A minibinder against a Hahellaceae sulfurtransferase

An arginine stands out on this patch of a Hahellaceae sulfurtransferase, the only charged side chain among the target residues that the starting design touches. Near it lie a helix bearing two methionines and a loop rich in proline and serine. The binder is a 67-residue minibinder that faces this surface with its first and third helices.

Target sequence: MARTEFPTDKEGFLRDTRDWSESVAHELARAGSIELDPPRLKLLVAARDYYDQYGQAPLARSFVRHCQQQDPAVSSMTLMQYFPPSSQAGSSIKQICRIAGLPKPPGCL

Starting design: DDFPNRSIDSLYRRLIELFELFKRMKRAGMPSPEVRREIKRLLRVLARYGDDDDREMIADLMDFIDQ

This is the structural model for those sequences.
């Protein structure tokens, strides 16, 4: 099965969010040395749901509140544990948006 | 003793380990003031030297540990 072509910018963000699929998500995650598992995928889908609903990529606090509507156990600790911040990968929310195929969150530079 | 980027990355790894330990001990009915104190120390360092994008997360973690 051939890998789907998906153009990204220099930071690895999809240029067209419609290119996103679970297969693309795994490729985007591997570029940041993350192996996706069901809990991480659930967070990525929630981020895309946020984007579909509000028309913009989420910031961390807004994303946590969004996730808590369906899973009250989600917290900032959840984000940190699944997508650890680092100098290479950036903040948890930046990593989530990149791997979810969304535009950069506002204020992330 | 801090190298900005390497120190920050290692502080996050240690913070994650300590939070896991803290939660495990609390679940067992044996919360550790020493682990709580070290978590708070790391969070203060990260608040000072960490990425601004992490600032809200760090504040939320500090509130959690203070409960």
């Amino acid at each position: 099965m051939a890998r789907t072509e998906f153009p990204t910018d220099k930071e690895g963000f999809l240029r067209d969010t419609r290119d996103w699929s679970e297969s693309v998500a795994h490729e985007l995650a591997r570029a940041g040395s993350i192996e996706l598992d069901p809990p991480r995928l659930k967070l990525l889908v929630a981020a895309r749901d946020y984007y579909d609903q509000y028309g913009q990529a989420p910031l961390a606090r807004s994303f946590v509140r969004h996730c808590q509507q369906q899973d009250p156990a989600v917290s900032s600790m959840t984000l940190m544990q699944y997508f650890p911040p680092s100098s290479q990968a950036g903040s948890s929310i930046k990593q989530i948006c990149r791997i979810a195929g969304l535009p950069k969150p506002p204020g992330c530079l | 003793d801090d190298f900005p980027n390497r120190s920050i990355d290692s502080l996050y790894r240690r913070l994650i380990e300590l939070f896991e330990l803290f939660k495990r001990m609390k679940r067992a009915g044996m919360p550790s003031p020493e682990v709580r104190r070290e978590i708070k120390r790391l969070l203060r360092v990260l608040a000072r030297y960490g990425d601004d994008d992490d600032r809200e997360m760090i504040a939320d973690l500090m509130d959690f540990i203070d409960q």

Binder helix 1 runs along the target's Met77 and Met80 and the loop from Pro84 to Ser87. Helix 3 meets the same methionines and also reaches the target's Arg61, Ser76 and Ser91. Each design is made from the best design so far and compared with it. All structures and outcomes here come from computation, with nothing measured in an assay.

1. M57L+F64E changes two residues of binder helix 3: Met57, which rests on the target's Ser76 and Met80, and Phe64, which lies against its Met77. Predicted affinity rises, and both edits are carried forward. Leu57 keeps the old contacts and adds the target's Ala60, while Glu64 only grazes its Ser75. The branched leucine may fit this spot better, though the two edits are not tested separately.

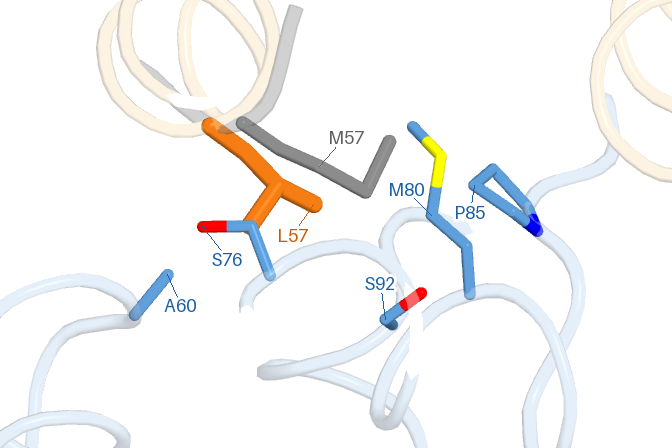
M57L, with the old side chain in gray, the new one in orange and target residues, including Ala60, Ser76 and Met80, in blue. Each close-up shows one of several predicted models, with close polar atoms joined by dashes; some don't hold up in repeat predictions, and the text doesn't count them.

2. E20L replaces a helix 1 glutamate that hydrogen-bonds to the target's Gln81. The edit is predicted to improve binding and is kept. Leu20 lies against the same glutamine. An exposed hydrogen bond competes with water, so nonpolar contact, without a charge to desolvate, is plausibly worth more here.

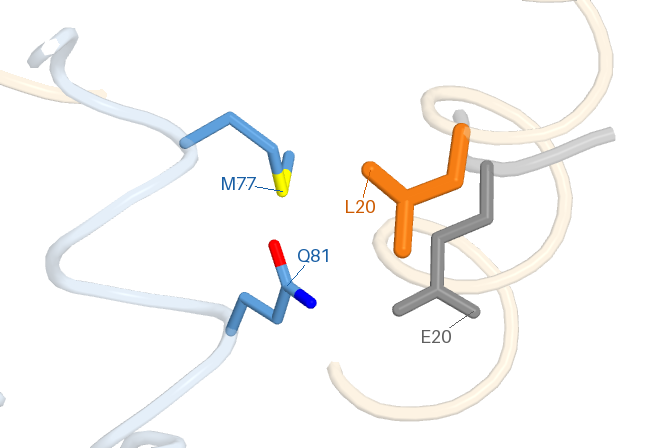
E20L beside the target's Met77 and Gln81.

3. D53I+L61F alters helix 3, where Asp53 touches the target's Ser91 and Cys108, and Leu61 spans its Ser76, Met77 and Met80. Predicted affinity falls sharply, and the edits are dropped. Of those target partners, Ile53 retains only Ser91 and Phe61 only Met77. The rigid ring may be unable to settle where leucine does, but losing the aspartate could also matter.

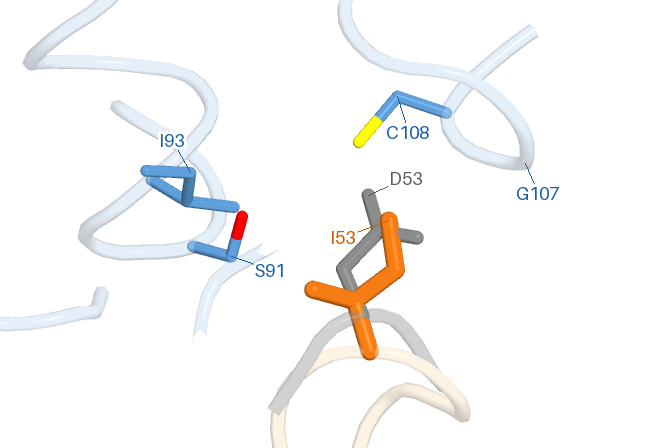
D53I with the target's Ser91, Ile93 and Cys108.

4. I16V removes one carbon from a helix 1 isoleucine that contacts the target's Met77, Met80 and Pro84. The design is predicted to bind more weakly, so Ile16 stays. Valine still meets both methionines and picks up the target's Gln81, but loses Pro84, suggesting that isoleucine's extra reach is useful.

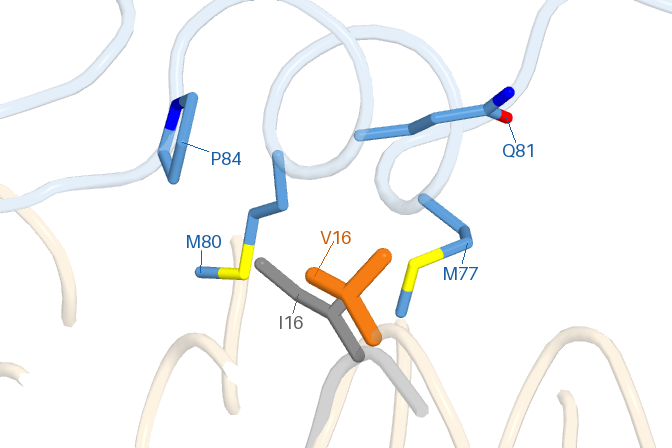
I16V among the target's Met77, Met80, Gln81 and Pro84.

5. Y12E+D53L edits both contact helices. Binder Tyr12 lies on the target's Met80 and Pro85, and Asp53 on its Ser91 and Cys108. The pair is predicted to impair binding severely and is discarded. The binder cannot be placed reliably on the target, so there are no new contacts to interpret. Exchanging an aromatic ring for a charge beside nonpolar residues is one possible cause.

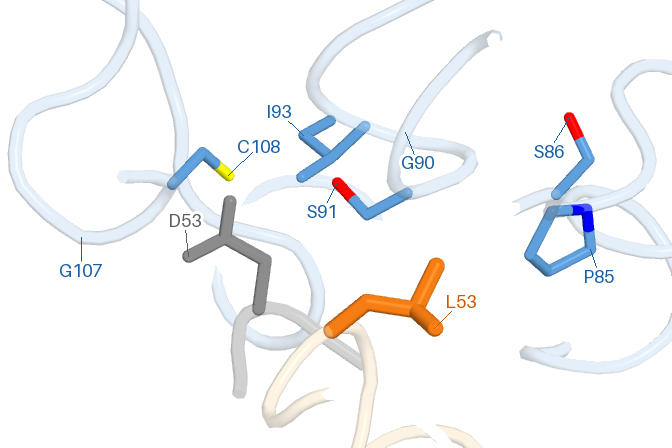
D53L near the target's Ser91, Ile93 and Cys108.

6. D9L+Y12S changes helix 1, where Asp9 touches the target's Ser86 and hydrogen-bonds to the side chain and backbone of its Ser87, and Tyr12 covers its Met80 and Pro85. Predicted affinity falls steeply, and neither edit is kept. Leu9 still meets Ser86 but cannot make the Ser87 bonds. Ser12 touches Pro85 and bonds to its backbone but no longer reaches Met80. Either loss could outweigh the new contacts made by binder Ile8 and Ile16.

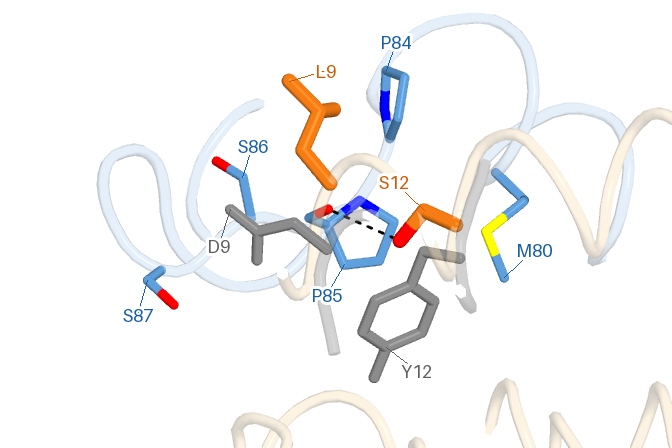
D9L+Y12S with the target's Met80, Pro85, Ser86 and Ser87.

7. L57M+D60N restores methionine in place of binder Leu57, which touches the target's Ala60, Ser76, Leu79 and Met80, and neutralizes binder Asp60, which forms a salt bridge with the target's Arg61. Binding is predicted to weaken, and the pair is set aside. Met57 loses Ala60, while Asn60 hydrogen-bonds to Arg61 and Ser76. Neutral bonds may be a poor substitute for the charge pair, and the looser packing may add to the cost.

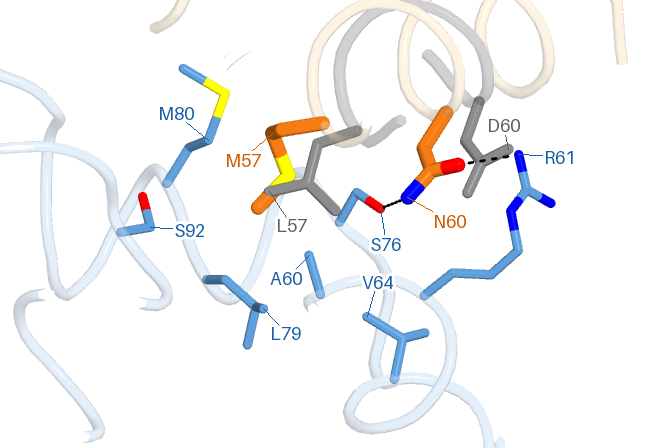
L57M+D60N with the target's Ala60, Arg61, Ser76, Leu79 and Met80.

8. D60Y puts a large aromatic residue in place of the helix 3 aspartate paired with the target's Arg61. The predicted loss of affinity is large, and Asp60 remains. No dependable placement of the binder emerges. Tyrosine cannot form the salt bridge, and its bulk may be hard to accommodate.

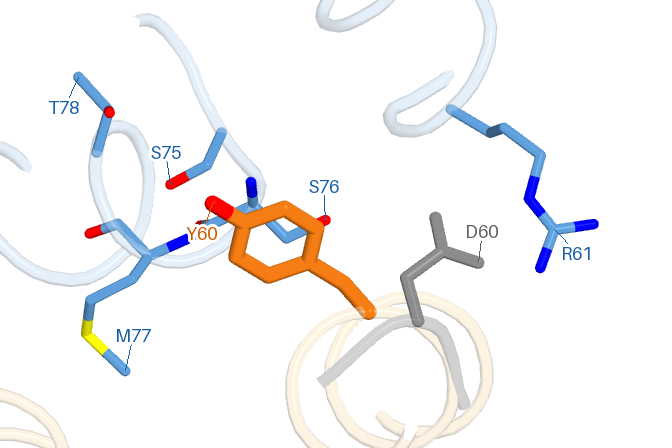
D60Y, laid onto the earlier design's pose, near the target's Arg61 and Ser76.

9. F19V+D53S shrinks two binder residues: Phe19 of helix 1, against the target's Met77, and Asp53 of helix 3, against its Ser91 and Cys108. Together they are predicted to impair binding greatly, and both are dropped. Val19 still touches Met77, Ser53 scarcely reaches its partners, and binder Glu56 loses a hydrogen bond to the backbone of the target's Arg61. Thinner contact at both edited positions is a likely explanation.

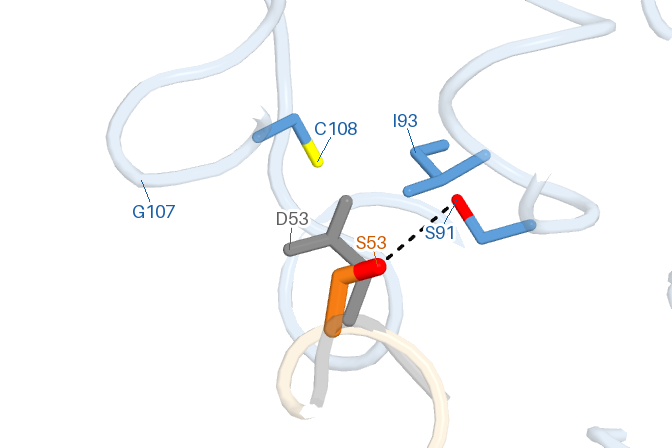
D53S beside the target's Ser91 and Cys108.

10. I16L+A59G changes binder Ile16, on the target's Met77, Met80 and Pro84, and binder Ala59, which just brushes the target's Arg61. Predicted affinity falls far below that of the best design so far, which stands. Like valine before it, Leu16 trades Pro84 for Gln81 on the target. Gly59 makes no lasting contact, and helix 3 loses packing against the target's Ala60 and Cys108. Glycine may loosen that helix, so the fall cannot be assigned to position 16 alone.

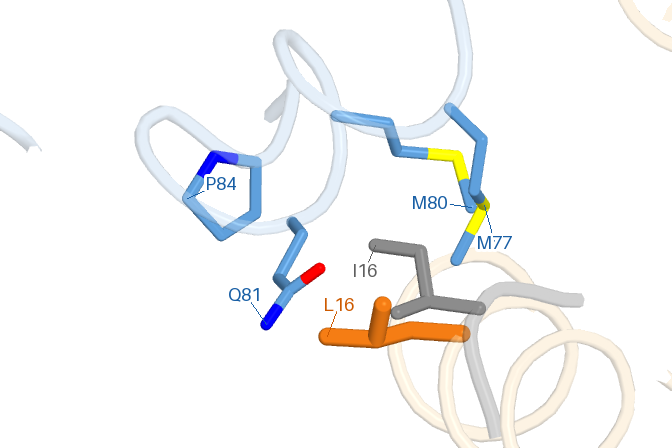
I16L among the target's Met77, Met80, Gln81 and Pro84.

11. L20Y enlarges the helix 1 leucine that leans on the target's Gln81. The edit is predicted to impair binding, and leucine is retained. Tyr20 touches the target's Met77 as well as Gln81 and hydrogen-bonds to the latter, so the contacts do not explain the result.

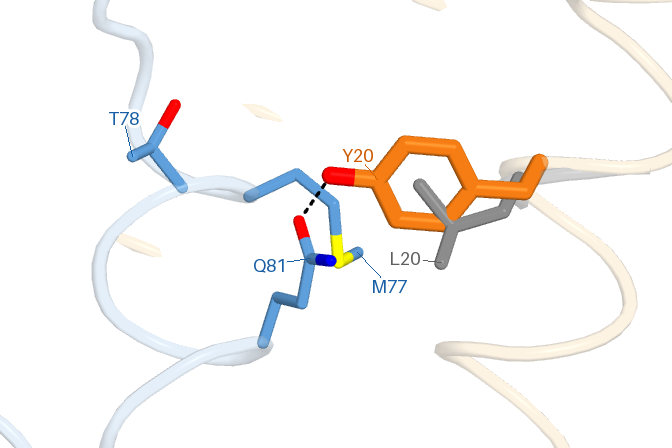
L20Y with the target's Met77, Thr78 and Gln81.

12. D60L exchanges the binder's salt-bridge partner for the target's Arg61 for a nonpolar residue of similar shape. Predicted affinity falls, and the edit is not kept. Leu60 rests against the target's Arg61 and Ser76, but this packing apparently does not make up for the missing charge.

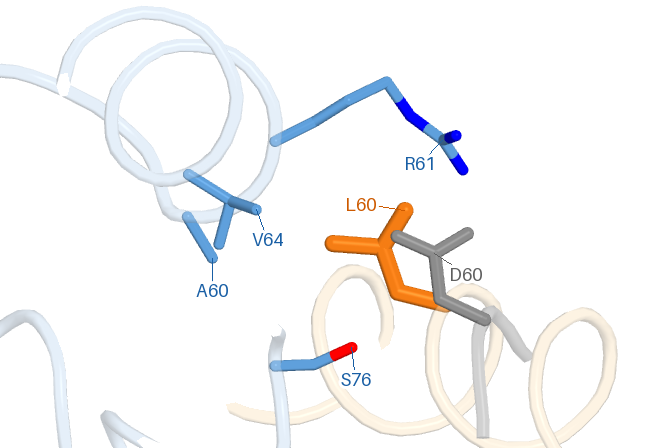
D60L with the target's Ala60, Arg61, Val64 and Ser76.

13. D51L edits the binder loop just before helix 3, where Asp51 makes only glancing contact with the target's Ser91. Predicted affinity rises, making this the best design so far. Leu51 settles against the target's Pro85, Gly90 and Ser91. It probably turns a little-used charged position into useful packing on the uncharged loop.

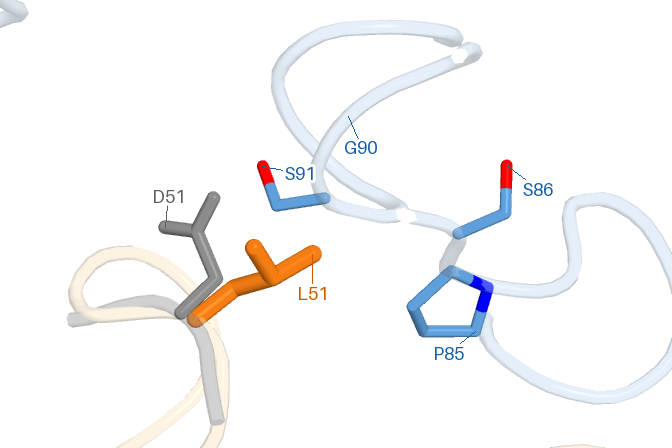
D51L against the target's Pro85, Ser86, Gly90 and Ser91.

14. D52G+D54S removes two carboxylates at the start of helix 3. Asp52 has no consistent partner, whereas Asp54 touches the target's Pro85 and Ser91 and hydrogen-bonds to the backbone of its Ser92. The pair is predicted to impair binding and is dropped. Gly52 also lacks a partner, and Ser54 loses the bond and most of the contact. The shorter reach at position 54 is a plausible cause, although glycine could also destabilize the helix.

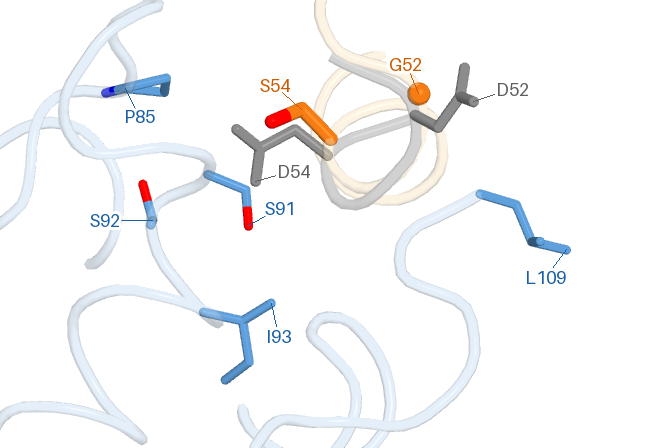
D52G+D54S near the target's Pro85, Ser91 and Ser92.

15. E56D+D60L alters two helix 3 residues that hold the target's Arg61, Glu56 through packing and hydrogen bonds involving the backbones, and Asp60 through the salt bridge. Predicted affinity falls, and both originals stay. Asp56 merely skims the target's Leu59, Ala60 and Arg61, while Leu60 lies against its Ala60, Arg61 and Ser76. The hold on the arginine appears looser, but D60L is unfavorable alone in design 12, so the share due to E56D is unclear.

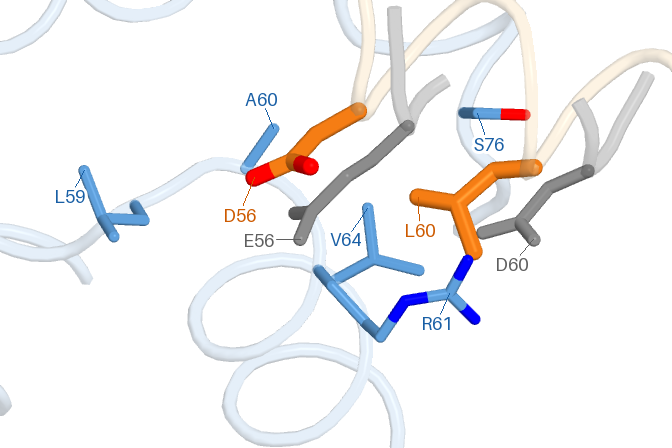
E56D+D60L with the target's Leu59, Ala60, Arg61 and Ser76.

16. D53S+L57E changes binder Asp53, which now touches the target's Ser91, and binder Leu57, which sits on its Ala60, Ser76 and Leu79. Weaker binding is predicted, and the edits are discarded. Ser53 hardly reaches Ser91, and Glu57 lies against the target's Ala60, Ser76 and Met80. Binder Tyr12, Asp54 and Glu56 also lose contacts. Placing a carboxylate in such nonpolar surroundings is probably costly, though its effect is not isolated.

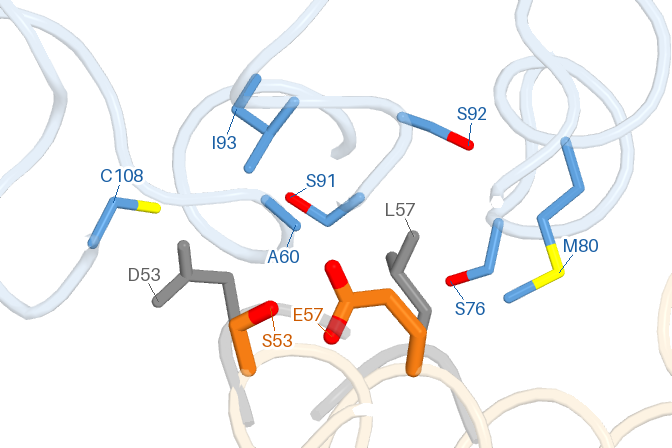
D53S+L57E with the target's Ala60, Ser76, Met80 and Ser91.

17. D9V+Y12H replaces binder Asp9, hydrogen-bonded to the target's Ser87, and binder Tyr12, resting on its Met80 and Pro85. Predicted affinity falls heavily, and neither edit survives. On the target, Val9 touches only Ser86 and His12 only Pro85, and binder Ile16 loses Pro84. As in design 6, the Ser87 bonds and the ring's contact with Met80 vanish together, suggesting that at least one is important.

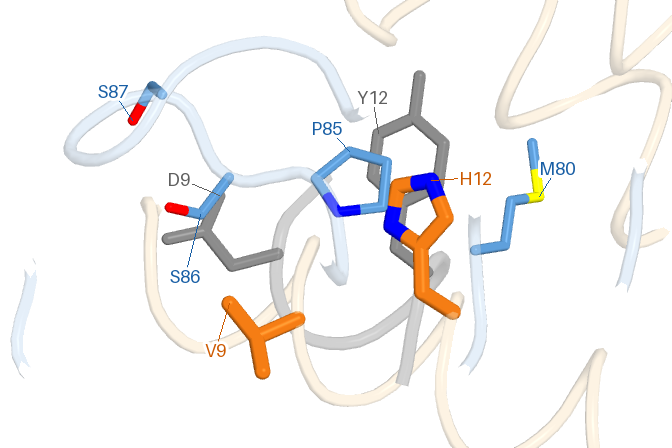
D9V+Y12H with the target's Met80, Pro85, Ser86 and Ser87.

18. D54E+A59Y enlarges two helix 3 residues: Asp54, which touches the target's Pro85 and Ser91 and bonds to its Ser92 backbone, and Ala59, at the fringe of its Arg61. The pair is predicted to improve binding and is kept. Glu54 preserves those contacts and adds a hydrogen bond to the Ser92 side chain, while Tyr59 only brushes Arg61. Binder Asp53 and Asp60 gain bonds to the target's Ser91 and Ser76, respectively. Glutamate's longer reach may help, but a contribution from the tyrosine cannot be excluded.

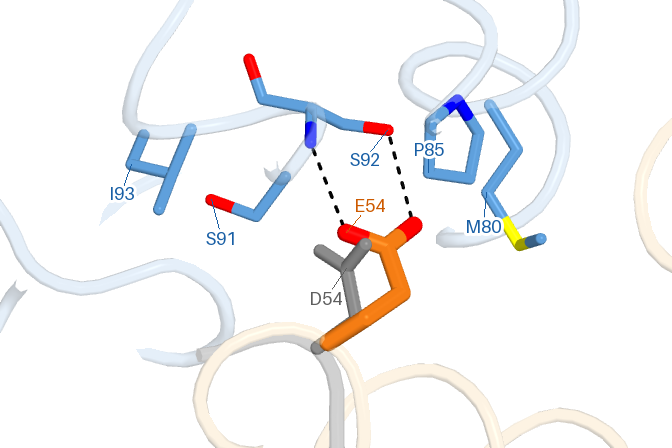
D54E with the target's Pro85, Ser91 and Ser92.

Design 18 is the best overall. It carries E20L+D51L+D54E+M57L+A59Y+F64E, has a confidently modelled interface, and is predicted to bind far better than the starting design.

Final design: DDFPNRSIDSLYRRLIELFLLFKRMKRAGMPSPEVRREIKRLLRVLARYGLDDERELIYDLMDEIDQ

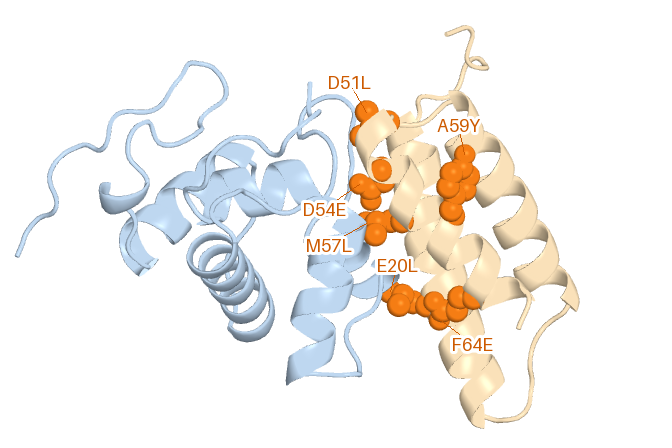
The whole final complex, with the target in pale blue, the binder in pale orange and the side chains that differ from the start as orange spheres.

Against this target, the predictions favor a closely fitted nonpolar center flanked by acidic side chains. Binder Tyr12, Ile16, Phe19, Leu57 and Leu61 cover the target's Met77 and Met80 and their neighbors. Shape seems to count as much as hydrophobicity: isoleucine outperforms valine at position 16, while the case for aromatic rings at 12 and 19 and leucines at 57 and 61 rests on paired edits. Single edits support leucine at binder position 20, against the target's Gln81, and at 51, against its loop around Gly90.

Among polar contacts, the clearest preference is for binder Asp60 opposite the target's Arg61, with Glu56 alongside. The favored design also sets Asp9, Asp53 and Glu54 against the target's Ser87, Ser91 and Ser92, respectively, although none of these is tested alone. The predictions argue against removing the charge at binder position 60, shortening Ile16 and placing tyrosine at 20. With less certainty, they discourage charges in the nonpolar center, glycine in helix 3, and replacing the acids that face the target's serines with uncharged residues.